# Minibinder variants against a Campylobacter YopX domain protein

The target was a YopX protein domain-containing protein from Campylobacter.

Target sequence: MTTQEKIKVMQAYTRGEEIERRSANCEEDEWAFAGLPVWNWEKFEYRIKPKEPKFKVGDEIVCKSSRGIANPEVWCVGSPVIEGIDPDDFINVDDVLWYWEYQDVDGVWERTNARYTKSDLSKEVLGPNERETAMPLYALGFRLPEKIGE

Starting binder sequence: MSEAERRRREQQPMNGVGQLLMELKAQAASEEELKQSPPFRDLVEVGWRLLAVYMPGITEAMRKDVLERALENPAYFDQFLARQ

This is the structural model for those sequences.
């Protein structure tokens, strides 16, 4: 690491970011949390704790700006690092409010009369057999839950 | 100052802020160039904030004296960090 890169890690610590350390001569060592680093660059390496990826491979996501748009583009996550996008602009399709289509006990396709997340639909609206058939109606667009803020 | 005292000061391990300060001094053509460089200003600010953790009674009025001592002896900040 350059001198300037080391200074940036120390600056991040002074701003309240979490720091990890490992032995400088042992790349085999795991990174461990350093709550009060002593900043011995001869014995240790230090880094800003990496953020966990927001999305996992296989997740289906939509851009938050597509709320209310018919047939919004749905992306499937192909790697933990998604190039060319800001993860904060996206949200898992399971976490937004859709209208849903489902089969009732007689096998007739029905539509919910309000928007639900997948979790709320399963807990509060549909029985076990109905929720197994449930599909979001992308054509009607989604809304963001109030707790996400917009 | 005796030669032995100078050798002891020069042989003290330099960690953290002191080591980086020595690296920046070696890169600069002059003390004036060093003092104006963005990495130096950032390092001094980091050293000051770390020092304030261990000495909560220090004031902004003391900053100039602390900076002068650190320039004369780069290990000045590290002595407080080494207590950890």

All structures were generated computationally, and the effects on binding were predicted from them rather than measured.

## 1. D42H

The mutation D42H, in binder helix 3, weakened predicted binding. Asp42 had rested against target Gln11, whereas the histidine candidate could not be placed reliably on the target. The larger ring or the loss of negative charge may have been responsible. The starting design remained the running best.

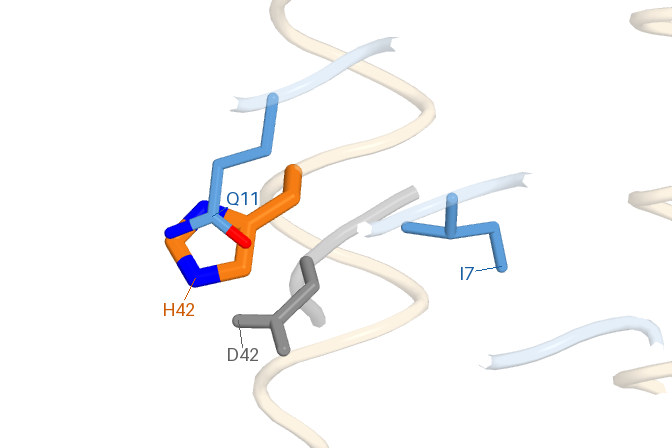
D42H beside target Ile7 and Gln11, with the old side chain in gray, the new one in orange and target residues in blue. Dashes in these pictures mark polar contacts in a single prediction; the text goes by what most predictions agree on, which may be fewer bonds.

## 2. G16M and D42H

Combining G16M with D42H also gave weaker predicted binding. Gly16, in binder helix 1, had formed a backbone-to-backbone hydrogen bond with target Trp39, a close approach that a methionine side chain could obstruct. However, the modelled complex was uncertain and D42H was unfavorable alone, so the effect of Met16 remained unresolved.

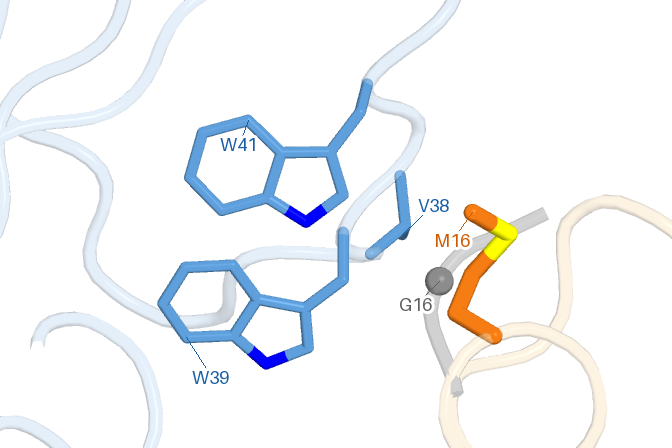
G16M with target Val38, Trp39 and Trp41.

## 3. P13I and L20A

With P13I and L20A, both in helix 1, predicted binding was much stronger, and this candidate became the running best. Neither proline nor isoleucine at position 13 made a consistent target contact. Leu20 had lain against target Thr3, Lys6 and Trp41, while Ala20 only grazed Thr3, Ile7 and Met10. Elsewhere, binder Gln19 gained contact with target Trp41, and binder Tyr54 met target Tyr13 and hydrogen-bonded to Trp39. Binder Pro39 lost its contact with target Gln4.

Proline lacks the amide hydrogen needed for regular helical bonding, so replacing it may have steadied helix 1. This candidate alone could not separate that effect from the smaller side chain at position 20.

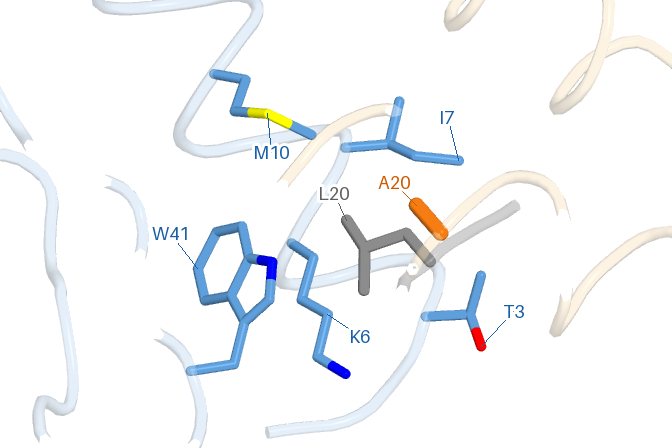
L20A with target Thr3, Lys6, Ile7, Met10 and Trp41.

## 4. A20W and D42L

Predicted binding became much weaker with A20W and D42L. In the running best, Ala20 lightly touched target Thr3, Ile7 and Met10, and Asp42 brushed target Ile7 and Gln11. No dependable arrangement emerged for the candidate. Tryptophan may have been too large to fit against the target helix, although replacing the aspartate could also have contributed.

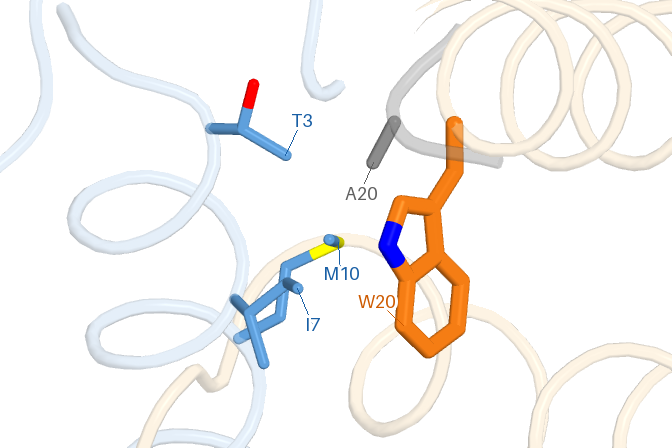
A20W laid onto the earlier design's pose, near target Thr3, Ile7 and Met10.

## 5. Q12N

Q12N left predicted binding essentially unchanged and was not carried forward. Gln12, in helix 1, had skimmed the target loop at Val38 and Trp39, and the shorter Asn12 settled against Val38. Both side chains end in an amide, and this site appeared to tolerate either length.

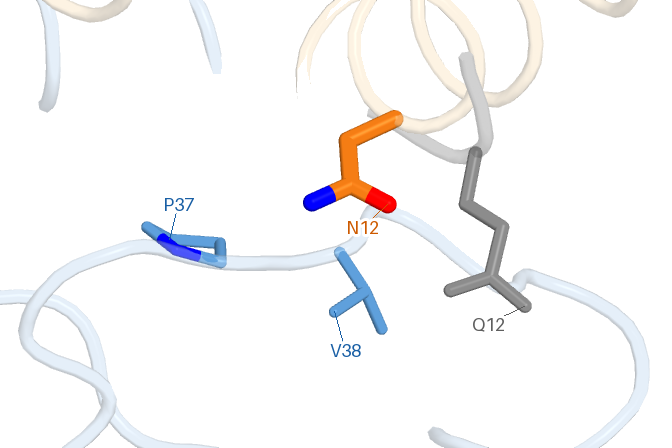
Q12N next to target Pro37 and Val38.

## 6. R49L and Y54W

The helix 3 mutations R49L and Y54W made predicted binding much weaker. Leu49 kept the contact that arginine had made with target Thr14. Tyr54 had nestled against target Tyr13 and Leu36, with hydrogen bonds to Trp39 and the backbone of Pro37, but Trp54 retained only the Leu36 contact. Loss of the tyrosine hydroxyl was a plausible cause, though a cost from removing the charge of Arg49 could not be excluded.

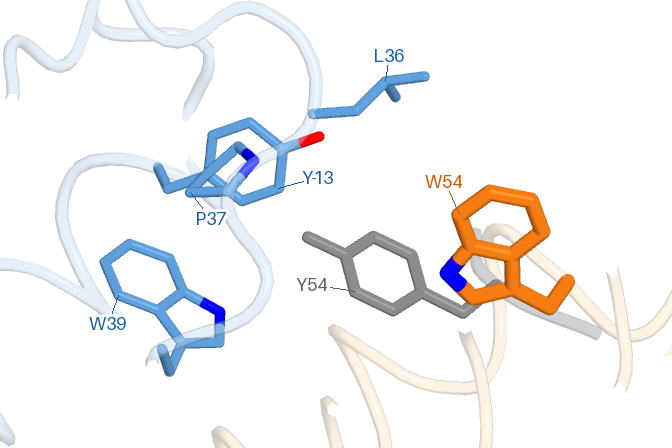
Y54W with target Tyr13, Leu36, Pro37 and Trp39.

## 7. L50M

The L50M candidate was predicted to bind much more weakly than the running best. Leu50, in helix 3, had covered Tyr13 and Thr14 on the target helix, whereas Met50 reached target Met10 and Trp39 instead. Hydrophobic character alone thus seemed insufficient, and the branched shape of leucine probably suited this surface better than a longer, flexible chain.

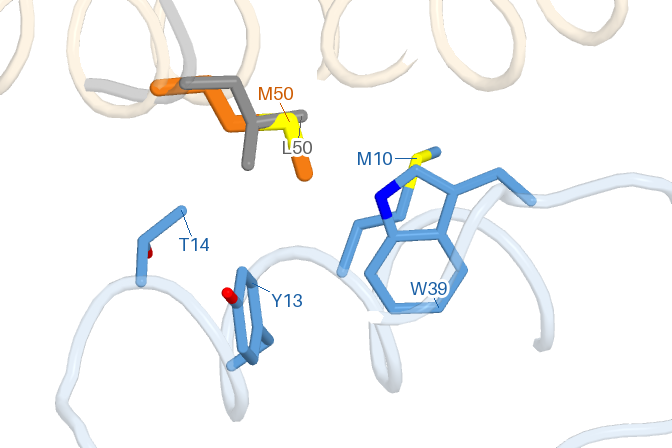
L50M among target Met10, Tyr13, Thr14 and Trp39.

## 8. V17Y and V46M

Introducing V17Y and V46M together greatly weakened predicted binding. Val17 in helix 1 had made slight contact with target Met10, and Val46 in helix 3 had sat against target Met10 and Gln11. The candidate's placement was uncertain. Enlarging both valines may have crowded the space around that methionine, but neither mutation was tested alone.

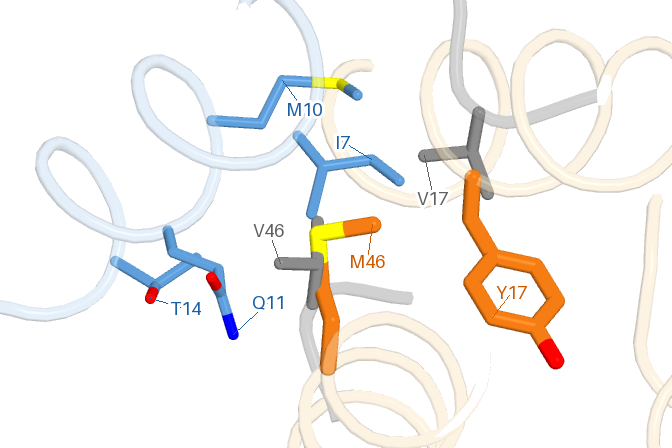
V46M and V17Y with target Ile7, Met10, Gln11 and Thr14.

## 9. F77I

F77I strengthened predicted binding and joined P13I and L20A in the running best. Position 77 lay in helix 5, where neither phenylalanine nor isoleucine maintained contact with the target, so the contacts did not explain the gain. An indirect effect on the packing of the binder's own helices was possible.

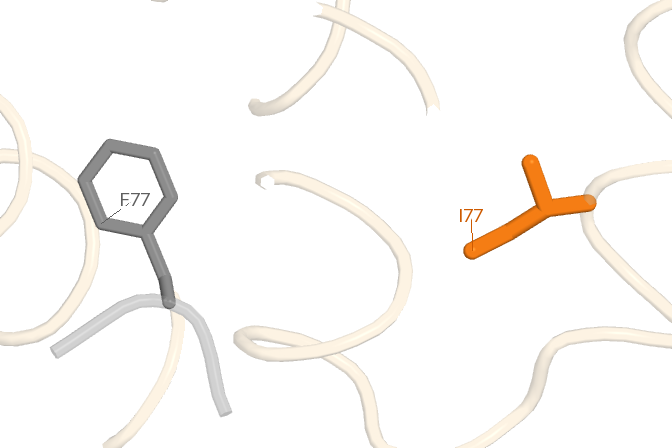
F77I, with the old binder laid onto the new pose and no target residue close enough to be drawn.

## 10. Q19K and E23Q

Much weaker predicted binding followed the helix 1 mutations Q19K and E23Q. Gln19 had leaned on target Trp41, while Glu23 had hydrogen-bonded to target Thr3 and formed a salt bridge with Lys6. The candidate yielded no trustworthy complex. Glutamine cannot form that salt bridge, and an added lysine might repel target Lys6, so either change could have been costly.

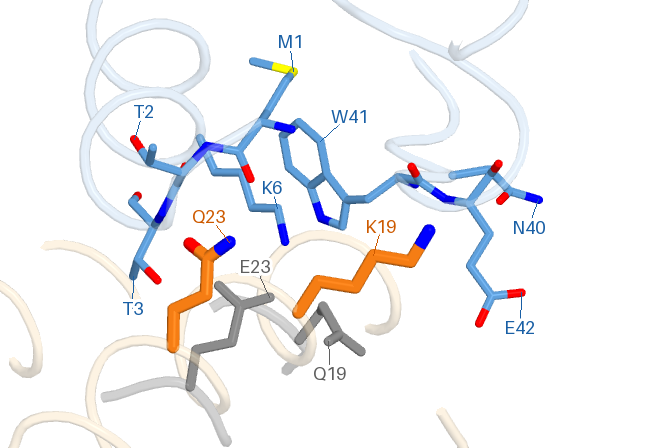
E23Q and Q19K laid onto the earlier design's pose, with target residues including Thr3, Lys6, Trp41 and Glu42.

## 11. P39E

Predicted binding was about the same with P39E, and the running best was retained. Binder Pro39, in helix 3, had only brushed target Ile7, and the glutamate made similarly faint contact with target Gln4 and Ile7. This suggested a peripheral position where a charged group could stay exposed to water.

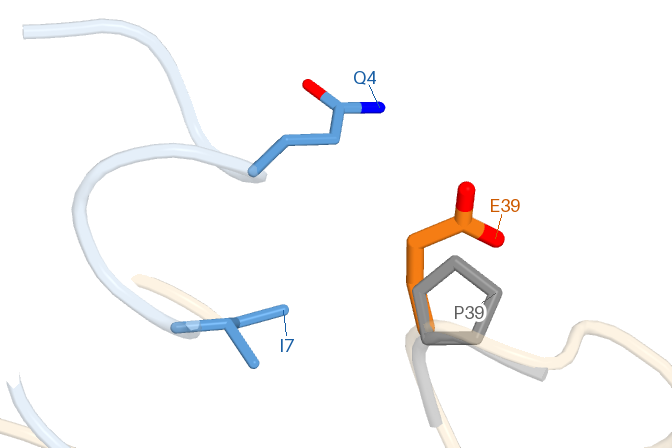
P39E beside target Gln4 and Ile7.

## 12. Y54K

Y54K produced far weaker predicted binding. Lys54 held no persistent target contact, giving up the tyrosine's packing against target Tyr13 and Leu36 and its hydrogen bonds to Trp39 and the Pro37 backbone. Binder Asn15 also lost a backbone hydrogen bond to target Trp41, and binder Val53 parted from target Tyr13, although binder Leu24 gained contact with target Ile7. Together with candidate 6, this suggested that the site favored an aromatic ring bearing a hydroxyl, which neither lysine nor tryptophan provides.

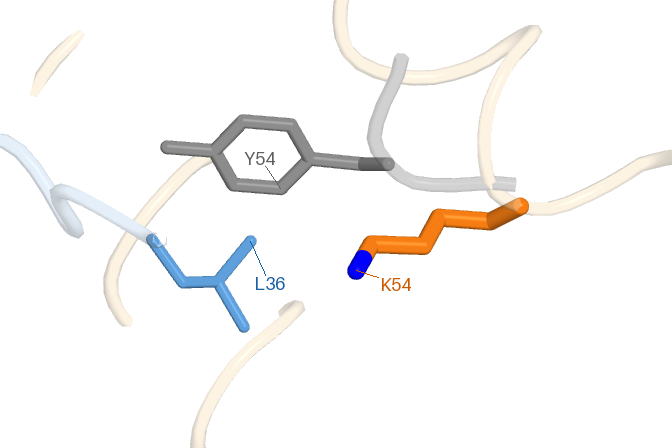
Y54K near target Leu36, with the old binder laid onto the new pose.

## 13. V46D

With V46D, binding was predicted to be much weaker. Val46 had fitted against target Met10 and Gln11, and the aspartate candidate had no well-defined position on the target. Burying a carboxylate beside methionine would strip away its water without supplying a charged partner, a likely reason for the loss.

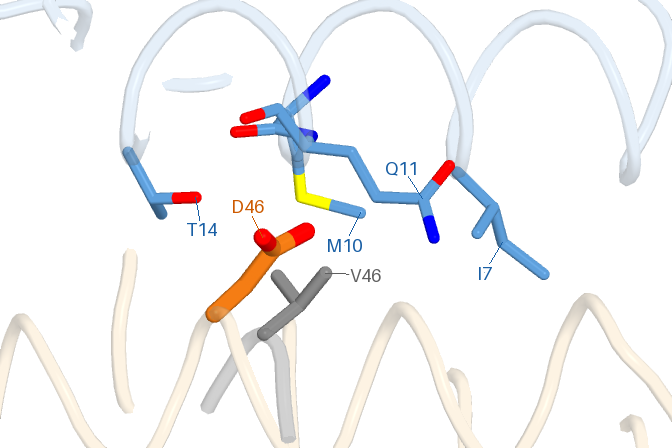
V46D laid onto the earlier design's pose, with target Ile7, Met10, Gln11 and Thr14.

## 14. L50F

L50F sharply weakened predicted binding. The leucine had lain across target Tyr13 and Thr14, but the modelled complex with Phe50 was too uncertain to assign contacts. Because both flexible methionine and bulky phenylalanine fared poorly, the preference at this position appeared to depend on shape.

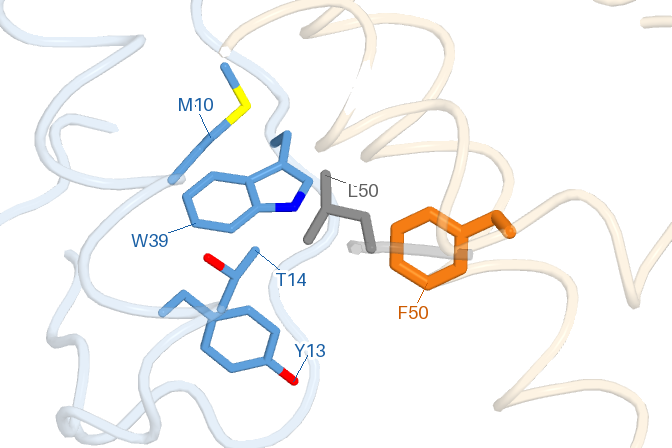
L50F laid onto the earlier design's pose, with target Met10, Tyr13, Thr14 and Trp39.

## 15. V17K

The candidate carrying V17K showed much weaker predicted binding. Val17 had made only glancing contact with target Met10, yet its replacement left no reliable binding arrangement. The valine may have occupied a confined, nonpolar space unsuited to a long, charged side chain. Limited room would also fit the result with tyrosine in candidate 8.

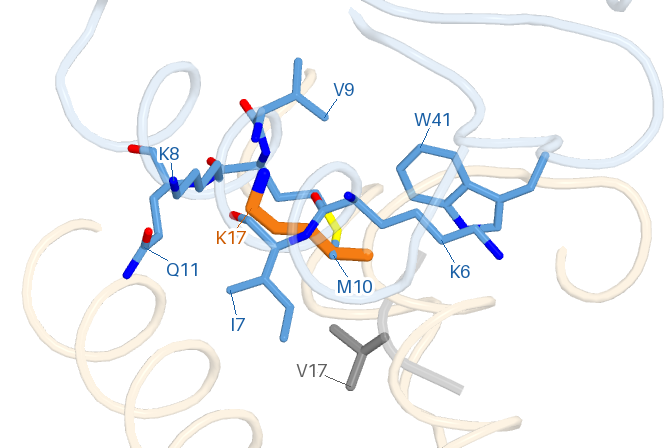
V17K laid onto the earlier design's pose, with target residues including Lys6, Ile7, Met10 and Trp41.

## 16. A20L

A20L, which restored the starting residue, gave stronger predicted binding and was carried into the running best. Ala20 had scarcely reached target Thr3 and Ile7, whereas Leu20 fitted against Thr3, Lys6, Ile7 and Trp41, probably burying more nonpolar surface. Binder Arg9 gained contact with target Leu36, as did binder Pro39 with target Gln4. Around target Trp41, binder Gln19 exchanged its packing for a hydrogen bond to the backbone, while binder Asn15 and Gly16 lost their backbone hydrogen bonds.

This result suggested that P13I had driven the gain in candidate 3, although the comparison here was made with Ile77 also present.

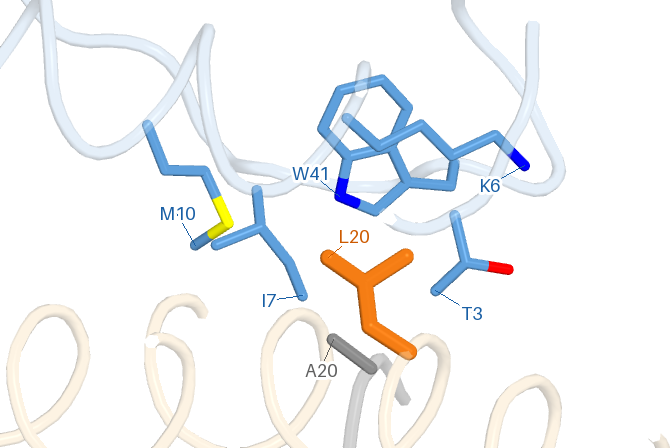
A20L with target Thr3, Lys6, Ile7, Met10 and Trp41.

## 17. P39L

P39L made no appreciable difference to predicted binding and was not kept. The leucine preserved the proline's contact with target Gln4 and extended to Ile7. Binder Gln19 and Leu50 gained packing against target Trp41 and Trp39, respectively, while binder Glu23 lost its packing against target Thr3. As with glutamate, the side chain at binder position 39 seemed to matter little.

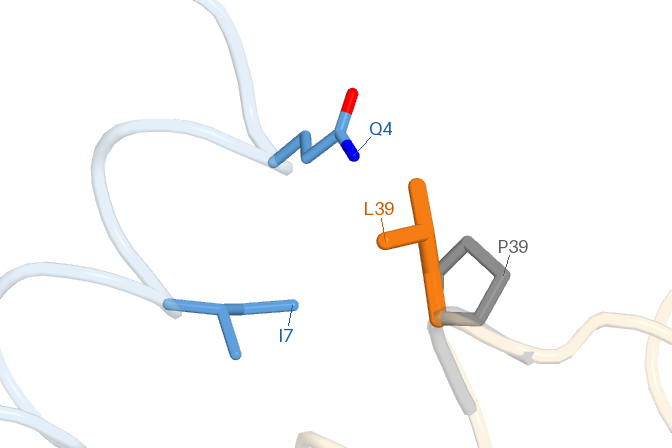
P39L beside target Gln4 and Ile7.

## 18. L20S

Predicted binding was weaker with L20S, so the running best kept leucine. Close packing against target Thr3, Lys6, Ile7 and Trp41 gave way to marginal contacts with Thr3, Lys6, Ile7 and Met10. Binder Asn15 gained contact with target Trp39 and a backbone hydrogen bond to Trp41, and binder Gln19 returned from hydrogen bonding to packing at that tryptophan. Binder Gln27 lost its hydrogen bond to target Thr3, and binder Pro39 its contact with target Gln4. Like alanine, serine was probably too small to fill the site.

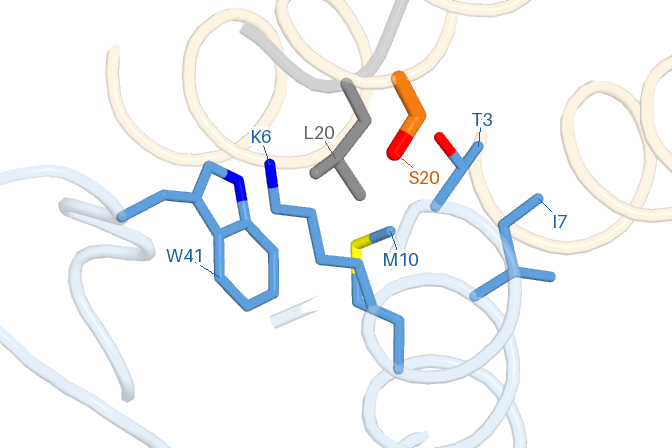
L20S with target Thr3, Lys6, Ile7, Met10 and Trp41.

## Final design and target preferences

Candidate 16 was the best overall. It differed from the start by P13I and F77I, its predicted binding was much stronger, and its interface was modelled with confidence.

Final binder sequence: MSEAERRRREQQIMNGVGQLLMELKAQAASEEELKQSPPFRDLVEVGWRLLAVYMPGITEAMRKDVLERALENPAYIDQFLARQ

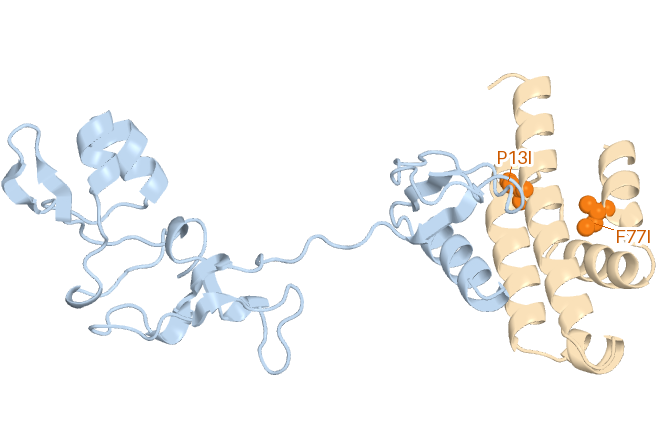
The final complex, with the target in pale blue, the binder in pale orange and the side chains that differ from the start as orange spheres.

The predictions favored a binder that laid closely fitting aliphatic side chains along the target helix. Binder Leu20 spanned target Thr3, Lys6, Ile7 and the loop residue Trp41. Binder Leu24 and Leu43 met target Thr3 and Ile7, respectively, binder Val46 covered target Met10 and Gln11, and binder Leu50 covered target Tyr13 and Thr14, with binder Arg49 also against Thr14.

Polar residues complemented this packing. Binder Glu23 offered a negative charge to target Lys6 and, like binder Gln27, hydrogen-bonded to target Thr3. Binder Arg9 and Gln19 bonded to the target backbone at Leu36 and Trp41, and an amide side chain at position 12 lay against target Val38. Tyrosine was favored at binder position 54, although it was tested only in earlier designs and was not among the final design's main contacts. Isoleucine was favored at position 77 and probably at 13, perhaps by supporting the binder's fold.

Binder position 39 tolerated both charged and nonpolar replacements. The predictions argued against lysine at 17 or 54, aspartate at 46, histidine at 42, small residues at 20, and methionine or phenylalanine at 50. Less certainly, because the mutations came in pairs, they also disfavored bulkier residues at 17, 20 and 46, and a shift toward positive charge at 19 and 23.